Redesigning a nanobody against a JAB domain protein

The starting design was a nanobody of 119 residues that sat against a JAB domain-containing protein from Myxococcaceae, mainly through its CDR2 and CDR3 loops, with help from the framework. All structures and outcomes here are a model's predictions, plausible but never measured.

The target: MACPLPSASAPALYVSDGYRVRLAPGVLAKALRLARVRAPLETGGLLLGAVVDGEAHVLAITGPGRRAVRGRVGFAADRVRDNRLLGRVSPCLRYLGDWHTHPGGPARLSRTDEASVRETLNAERPEVLHLLLSGPSAMQGHVVASVFTAVCGEAAIRRMEVVL

The starting nanobody: QLQLVETGGGLVKPGGSLRLSCVVSGFTSSLALSAWVRQAPGKELEWVSSINSEVDFIYYEDSVKGRFTISTDNAKNTLYLQMSSLKPEDTAVYYCARQGDIYSNRLYWGQGTQVTVSS

This is the structural model for those sequences.
């Protein structure tokens, strides 16, 4: 059974094997608005947020044209060594994964989608999330939000279960 | 060359206002988070506020909500912190900080500017 999209004020919680992902209020609403603007064409962007106490919080998204170059790393070491905060995770906003839409399509990742998700994994980023919105061609009415997790070294990309 | 330069600190009486500025250069992405971080004497570093206007994201630490406003001027590559209703407990060195890019956990920060709130 598909999870209905909550109102903009209601958070959504997803779980798999004790790992927890929470979408902040407004994330799904913004993704749906972007999906409707582009429907019946696919669209997507980045998921941004933080991991706090083992729980991933998706706090913001970008729209189309914001897929950044994967695998980019930092700059000259001298400036990095001057930062006492090096290695400290921002409490607010880092890349967690991607999102995209299937207008008129299924609530599952294609082989091409799975390959794209796997391309974002590396030694510095051993786990990523993917949010998929699927529904009617106009992305109005019943739209399903599905969250997946991919982990380095695991063959399967796992669909997470929604908790109501 | 990555640089962050803070200005605008000083001595101010309780209830007063200051505006901190941070000029940022050498960064190639606008998606990275920018922030103000402070350290009071004898205390740990504390996140004050952060912003990524490209995704409509703003964070405030609870004790400064309603008194401080973070903003950016992208044309000037400048981050601001408008501080109002200042209290003695706001006394700290204030640092401008920025992610190198959205994919990295690395932060870069400046040398800091002293804010002292005292009678």
């Amino acid at each position: 059974m598909a999870c209905p999209l909550p109102s903009a004020s209601a958070p959504a919680l997803y779980v798999s094997d004790g790992y927890r992902v929470r979408l902040a209020p407004g994330v799904l609403a913004k993704a749906l608005r972007l999906a409707r603007v582009r429907a019946p064409l696919e669209t997507g962007g980045l998921l941004l947020g933080a991991v706090v106490d083992g729980e991933a919080h998706v706090l913001a998204i970008t729209g189309p044209g914001r897929r950044a170059v994967r695998g980019r790393v930092g700059f000259a070491a001298d400036r990095v060594r001057d930062n006492r905060l090096l290695g400290r995770v921002s409490p607010c906003l880092r890349y967690l994964g991607d999102w995209h839409t299937h207008p008129g399509g299924p609530a599952r990742l294609s082989r091409t989608d799975e390959a794209s998700v796997r391309e974002t994994l590396n030694a510095e980023r051993p786990e990523v999330l993917h949010l998929l919105l699927s529904g009617p061609s106009a992305m109005q009415g019943h739209v399903v939000a599905s969250v997946f997790t991919a982990v380095c070294g695991e063959a399967a990309i796992r669909r997470m279960e929604v908790v109501l | 060359q990555l640089q962050l330069v803070e200005t605008g600190g000083g001595l101010v009486k309780p209830g007063g206002s200051l505006r901190l500025s941070c000029v940022v250069s050498g960064f190639t992405s606008s998606l990275a988070l920018s922030a103000w971080v402070r350290q009071a004497p004898g205390k740990e570093l504390e996140w004050v506020s952060s912003i990524n206007s490209e995704v409509d994201f703003i964070y405030y630490e609870d004790s400064v909500k309603g008194r401080f406003t973070i903003s950016t001027d992208n044309a000037k590559n400048t981050l601001y912190l408008q501080m109002s209703s200042l209290k003695p407990e706001d006394t700290a060195v204030y640092y401008c900080a920025r992610q190198g890019d959205i994919y990295s956990n690395r932060l870069y920060w400046g040398q800091g500017t002293q804010v002292t709130v005292s009678s």

Numbering is sequential along each chain, with no antibody scheme. The binder's Ile102 lay against the target's Leu48, Arg94 and Tyr95, pairing backbones with Tyr95. The binder's Leu33, Asn52 and Phe57 gathered around target Leu93, and its Glu54 formed a salt bridge with target Arg66.

The first candidate combined N52K and I102W, enlarging the residues that touched target Leu93 and the patch around target Tyr95. With these mutations, the predicted association deteriorated sharply, and no reliable binding pose emerged. Either side chain may have been too big for its place.

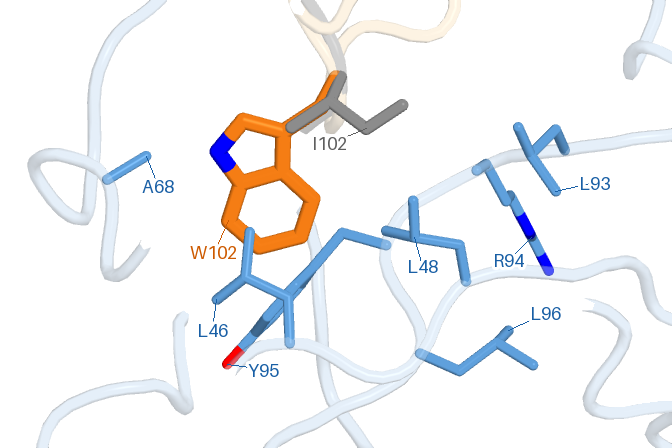
I102W on the earlier pose near target Leu48 and Tyr95, with the old side chain gray, the new one orange and target residues blue. Dashes in these pictures mark polar contacts in a single prediction; the text counts only contacts that most of the models share.

Next came G26D and Q99Y, again on the starting design. Gly26 had no steady contact, while Gln99 hydrogen-bonded to the backbone of target Leu93. With this pair, modelled binding weakened greatly, leaving no dependable structure. A rigid tyrosine probably could not reproduce the glutamine's bond.

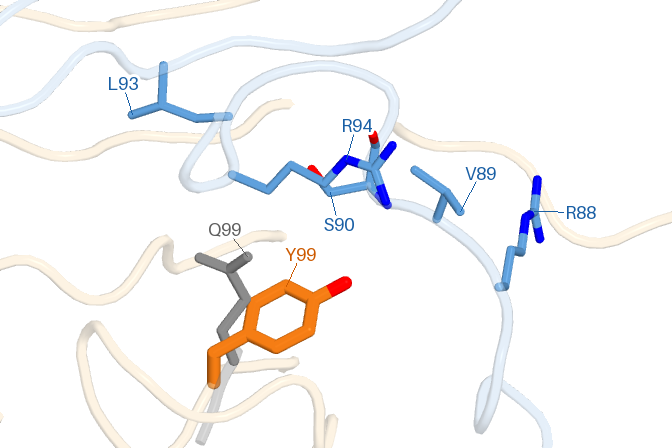
Q99Y on the earlier pose, near target Leu93 and Arg94.

D101G and I102F changed an aspartate that grazed target Val73 and the isoleucine beside target Leu48 and Tyr95. As a result, much predicted affinity was lost, and the binder could not be placed with confidence. A ring may fit poorly at 102, or glycine may have loosened the loop.

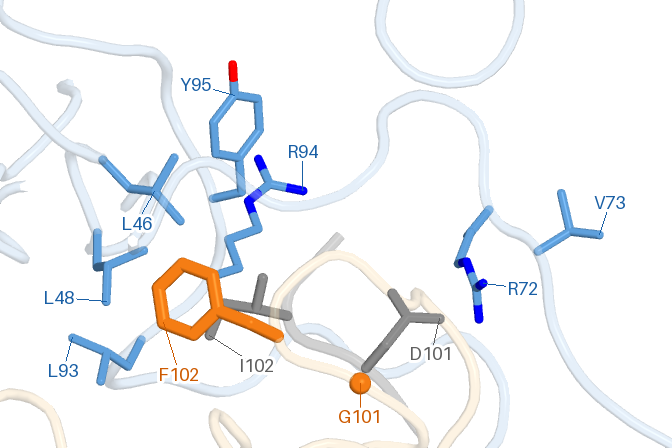
I102F and D101G on the earlier pose, near target Leu48, Val73 and Tyr95.

L33S and N105D altered a leucine resting on target Leu93 and an asparagine hydrogen-bonded to target Arg94. Owing to these mutations, the modelled complex strengthened, and this became the best design so far. Ser33 only brushed Leu93, but Asp105 lay against Arg94 and formed a salt bridge with it. That charge pairing is a likely contributor, though the mutations were not separated. Elsewhere, binder Leu31 reached target Thr62 and Ala68, and binder Asp101 bonded to the backbone of target Gly71.

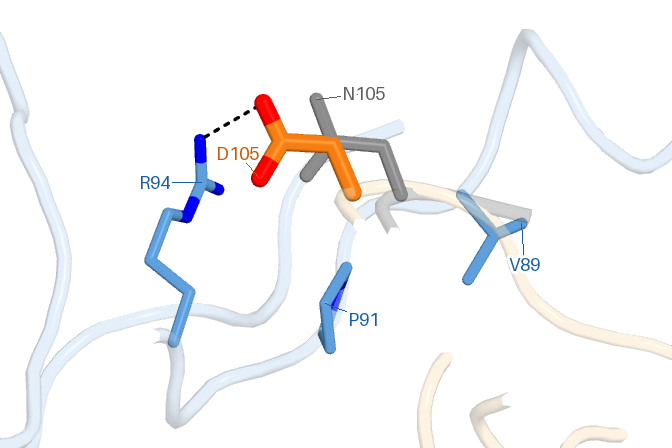
N105D with target Val89, Pro91 and Arg94.

Q99R and Y103F replaced the glutamine bonded to target Leu93 and a tyrosine lying on target Ala68, Arg70 and Tyr95. Introducing them lowered predicted binding steeply, with no trustworthy pose. Arginine may have been unwelcome so near the positive charge of target Arg94.

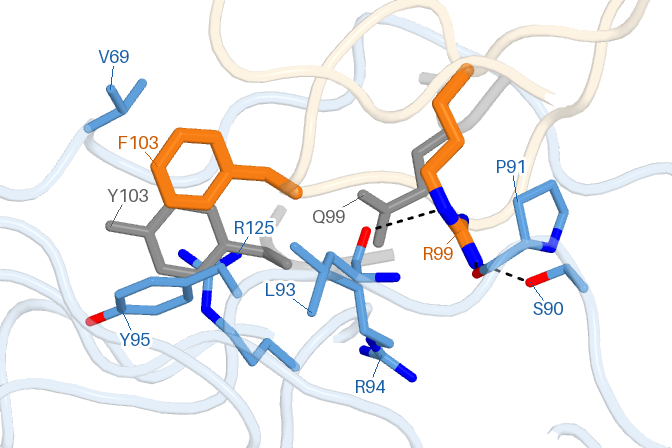
Y103F and Q99R with target Leu93, Arg94 and Tyr95.

Another candidate paired Y103F with F57L, at a phenylalanine touching target Pro6, Leu59 and Leu93. With these, the computed association seemed much poorer, and the pose was uncertain. Leucine might cover that hydrophobic patch less well, though Y103F could not be ruled out.

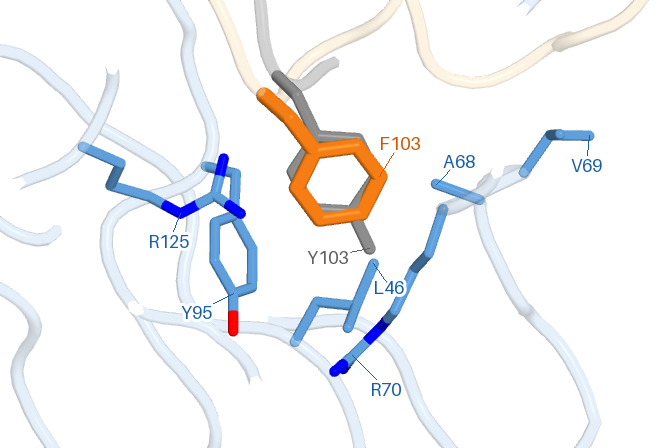
Y103F with target Ala68, Arg70 and Tyr95.

S33L restored the leucine where serine skimmed target Leu93, and V55H replaced a valine nestled against target Leu48 and Ala60. With both, predicted binding weakened severely and no clear pose remained. Since the starting design had accommodated Leu33, the larger, more polar histidine is the likelier cause.

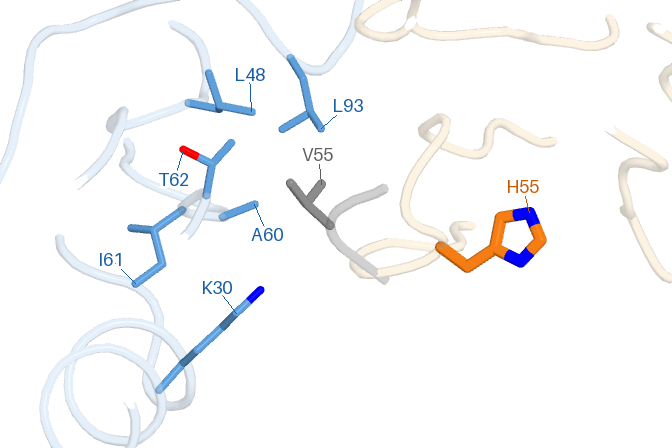
V55H on the earlier pose, near target Leu48, Ala60 and Thr62.

R106Y and Y108Q changed an arginine just within reach of target Asn83 and a tyrosine on target Val73. As a result, predicted affinity was gained, and both were carried forward. Tyr106 settled against target Val80 and Asp82, while Gln108 lightly met target Ala76, Arg79 and Val80. Binder Leu31 lost target Thr62, and binder Tyr59 lost target Pro4. Trading a loosely engaged positive charge for a ring may suit this arginine-rich surface.

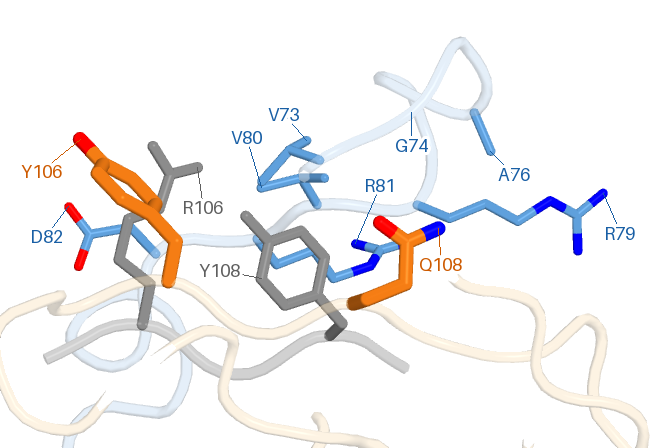
Y108Q and R106Y with target Val73, Val80 and Asp82.

S50Y came together with Y103F. Ser50 had touched target Pro91 and bonded to its backbone, and Tyr103 lay on target Ala68, Tyr95 and Arg125. Owing to the pair, the predicted complex strengthened, giving a new best design so far.

The pose shifted. Tyr50 spread across target Pro91, Cys92 and Leu93, hydrogen-bonding to the backbone of the latter two, and Phe103 added target Val69 and Arg70 to its neighbours. Binder Ser30 gained a bond to target Arg66 and the framework reached target Met1, although binder Ser33 let go of target Cys92 and Leu93. Tyrosine's combination of ring and hydroxyl plausibly helped. Phe103 was evidently acceptable here, which points toward its partners as the trouble in the earlier pairings.

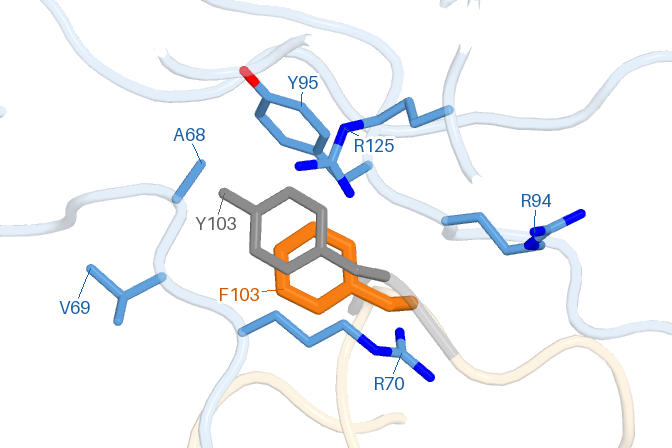
Y103F with target Ala68, Val69, Arg70, Tyr95 and Arg125.

D105L and Y106W replaced the aspartate paired with target Arg94 and the tyrosine that now leaned on target Arg88 and hydrogen-bonded to it. Introducing them greatly lowered expected binding, and no convincing pose was found. Leucine cannot form a salt bridge and tryptophan lacks the hydroxyl, so both arginines may have lost their partners.

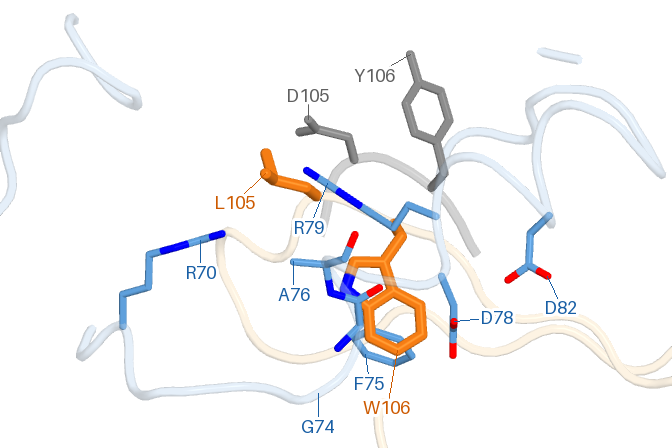
D105L and Y106W on the earlier pose, with target Phe75, Arg79 and Asp82.

S104I and D105E changed two neighbours of target Arg94, which Ser104 held through its backbone and Asp105 through its charge. With them, the modelled association deteriorated badly, leaving the pose unresolved. Glutamate keeps the charge, so its extra length or the bulk of isoleucine may have disturbed the loop.

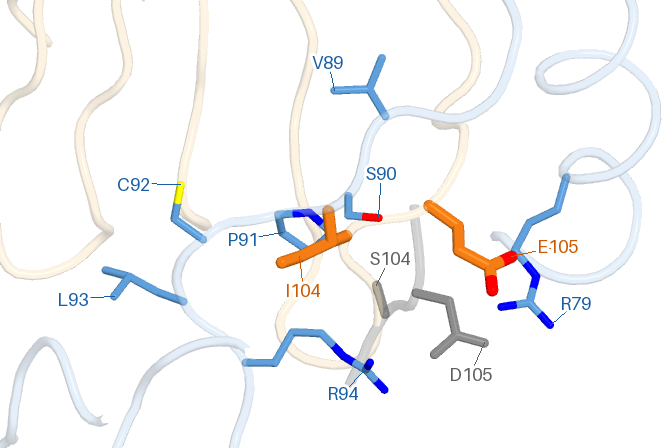
D105E and S104I on the earlier pose, near target Pro91 and Arg94.

Y50M and R98W replaced the tyrosine spanning target Pro91 to Leu93 and an arginine that brushed target Phe75. With these, computed binding weakened greatly. In a shifted pose, Met50 touched target Pro4 and Cys92 without the backbone hydrogen bonds, Trp98 found no steady partner, and binder Ile102 lost target Leu48. The missing bonds probably mattered.

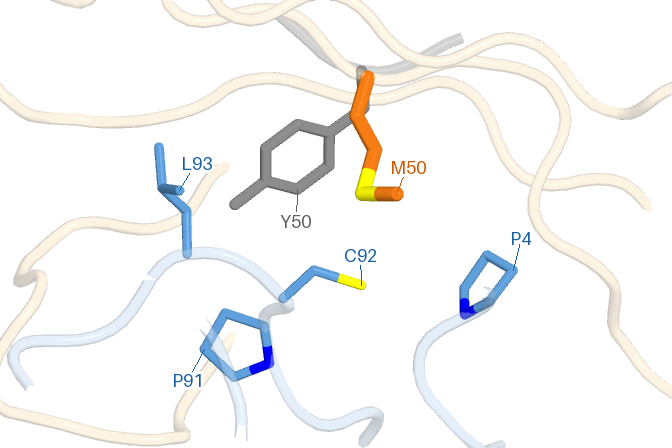
Y50M with target Pro4, Pro91, Cys92 and Leu93.

Q99M and D101I made two polar residues hydrophobic. Gln99 had touched target Pro91 and bonded to the Leu93 backbone, and Asp101 rested on target Val73. As a result, predicted affinity fell a long way, and the binder had no settled position. Methionine is about glutamine's size but lacks its amide, which hints that the hydrogen bond matters, though D101I may share the blame.

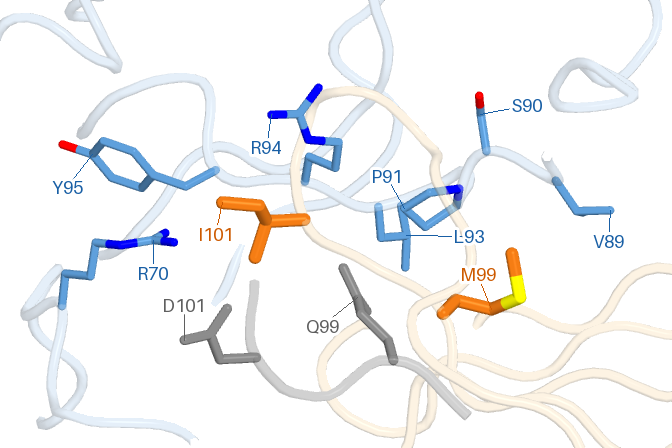
Q99M and D101I on the earlier pose, near target Arg70, Pro91 and Leu93.

S30Q and I102E altered the serine bonded to target Arg66 and the isoleucine against target Leu48 and Tyr95. Owing to them, the modelled complex weakened drastically, with no credible pose. Pushing a charge into that hydrophobic patch was probably costly.

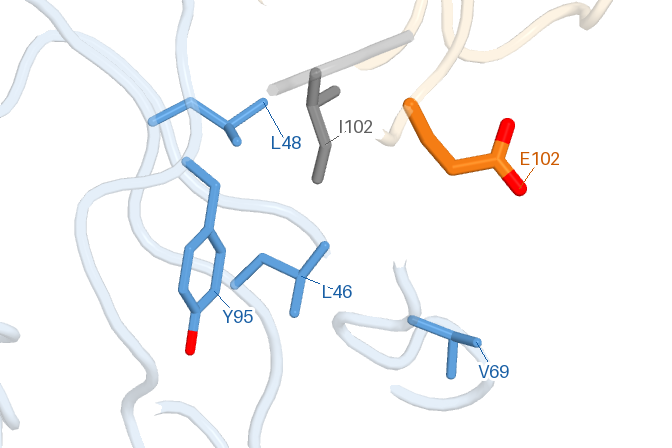
I102E on the earlier pose, near target Leu46, Leu48 and Tyr95.

S104T added a methyl group where the binder's backbone held target Arg94, and Y106R put arginine back in place of the tyrosine on target Arg88. Introducing them cut predicted binding sharply. The pose moved, and neither new residue kept a steady contact. Repulsion between Arg106 and target Arg88 is one reasonable explanation, and crowding by a branched residue at 104 is another.

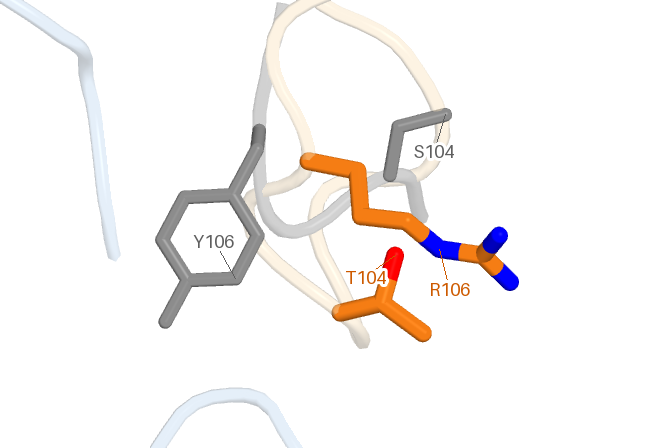
Y106R and S104T, with the old binder laid onto the new pose.

Y50A and R98L shortened the tyrosine on target Pro91 to Leu93 and the arginine at the edge of target Phe75. With these, the predicted association seemed far weaker. Ala50 reached only Pro91, while Leu98 still just grazed Phe75. The lost ring and hydrogen bonds are the natural suspects, but both replacements of Tyr50 also removed Arg98, which might support the binder's own loop.

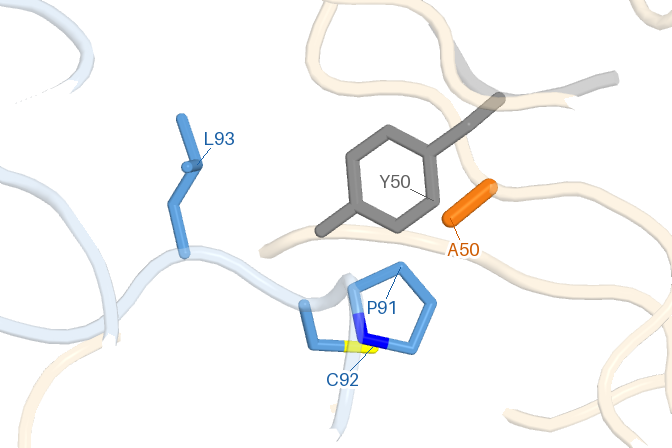
Y50A with target Pro91, Cys92 and Leu93.

Q99H and F103I changed the glutamine bonded to target Leu93 and the ring lying among target Ala68, Val69, Arg70, Tyr95 and Arg125. With them, modelled binding weakened severely, and no pose could be trusted. Histidine may lack glutamine's flexible reach, and isoleucine may not cover so broad a surface.

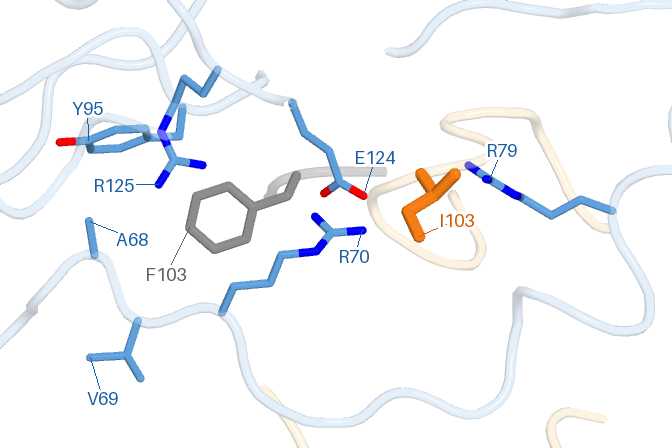
F103I on the earlier pose, near target Ala68, Tyr95 and Arg125.

L31W and G100T enlarged a leucine on target Arg66 and a glycine faintly touching target Phe75. As a result, predicted affinity was lost, though less dramatically. Trp31 touched target Arg66 and Val69, and Thr100 skimmed target Ala77. However, binder Ser30 lost its bond to Arg66 and binder Phe103 lost target Ala68, so the added bulk may have displaced useful contacts.

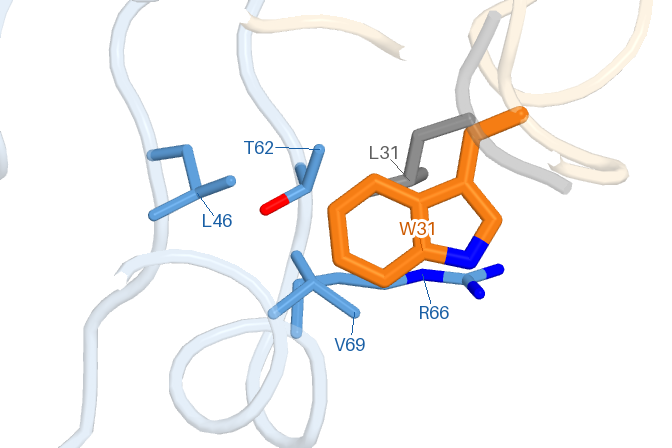
L31W with target Thr62, Arg66 and Val69.

The best design overall carried L33S, S50Y, Y103F, N105D, R106Y and Y108Q. It was predicted to bind far better than the start, with moderate confidence in its modelled interface.

Its sequence: QLQLVETGGGLVKPGGSLRLSCVVSGFTSSLASSAWVRQAPGKELEWVSYINSEVDFIYYEDSVKGRFTISTDNAKNTLYLQMSSLKPEDTAVYYCARQGDIFSDYLQWGQGTQVTVSS

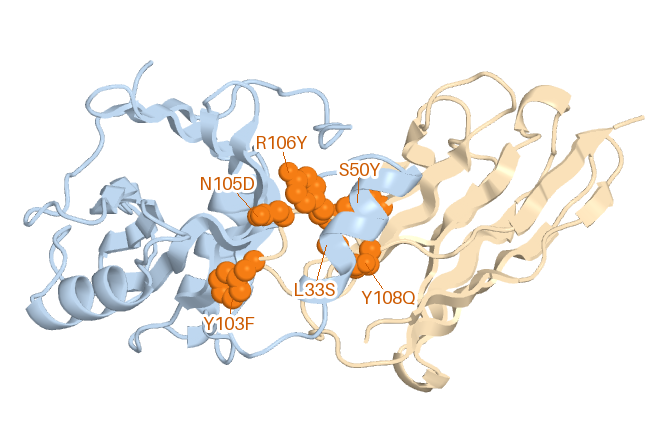
The whole final complex, with the target pale blue, the binder pale orange and side chains that differ from the start as orange spheres.

The predictions favor a binder that grips the target from Arg88 to Tyr95, backbone as well as side chains. On the binder, that means tyrosine at 50 and glutamine at 99 for hydrogen bonds to the target backbone, compact hydrophobic residues at 55 and 102, and aromatic rings at 57 and 103. They also favor a partner for the target's arginines: Asp105 for Arg94, Tyr106 for Arg88, and Glu54 and Ser30 for Arg66.

They argue against rings or charge at binder position 102, replacing Gln99 or Tyr50, branched side chains at 104, and arginine at 106. Because the mutations always came in pairs, each of these single-position preferences remains an inference.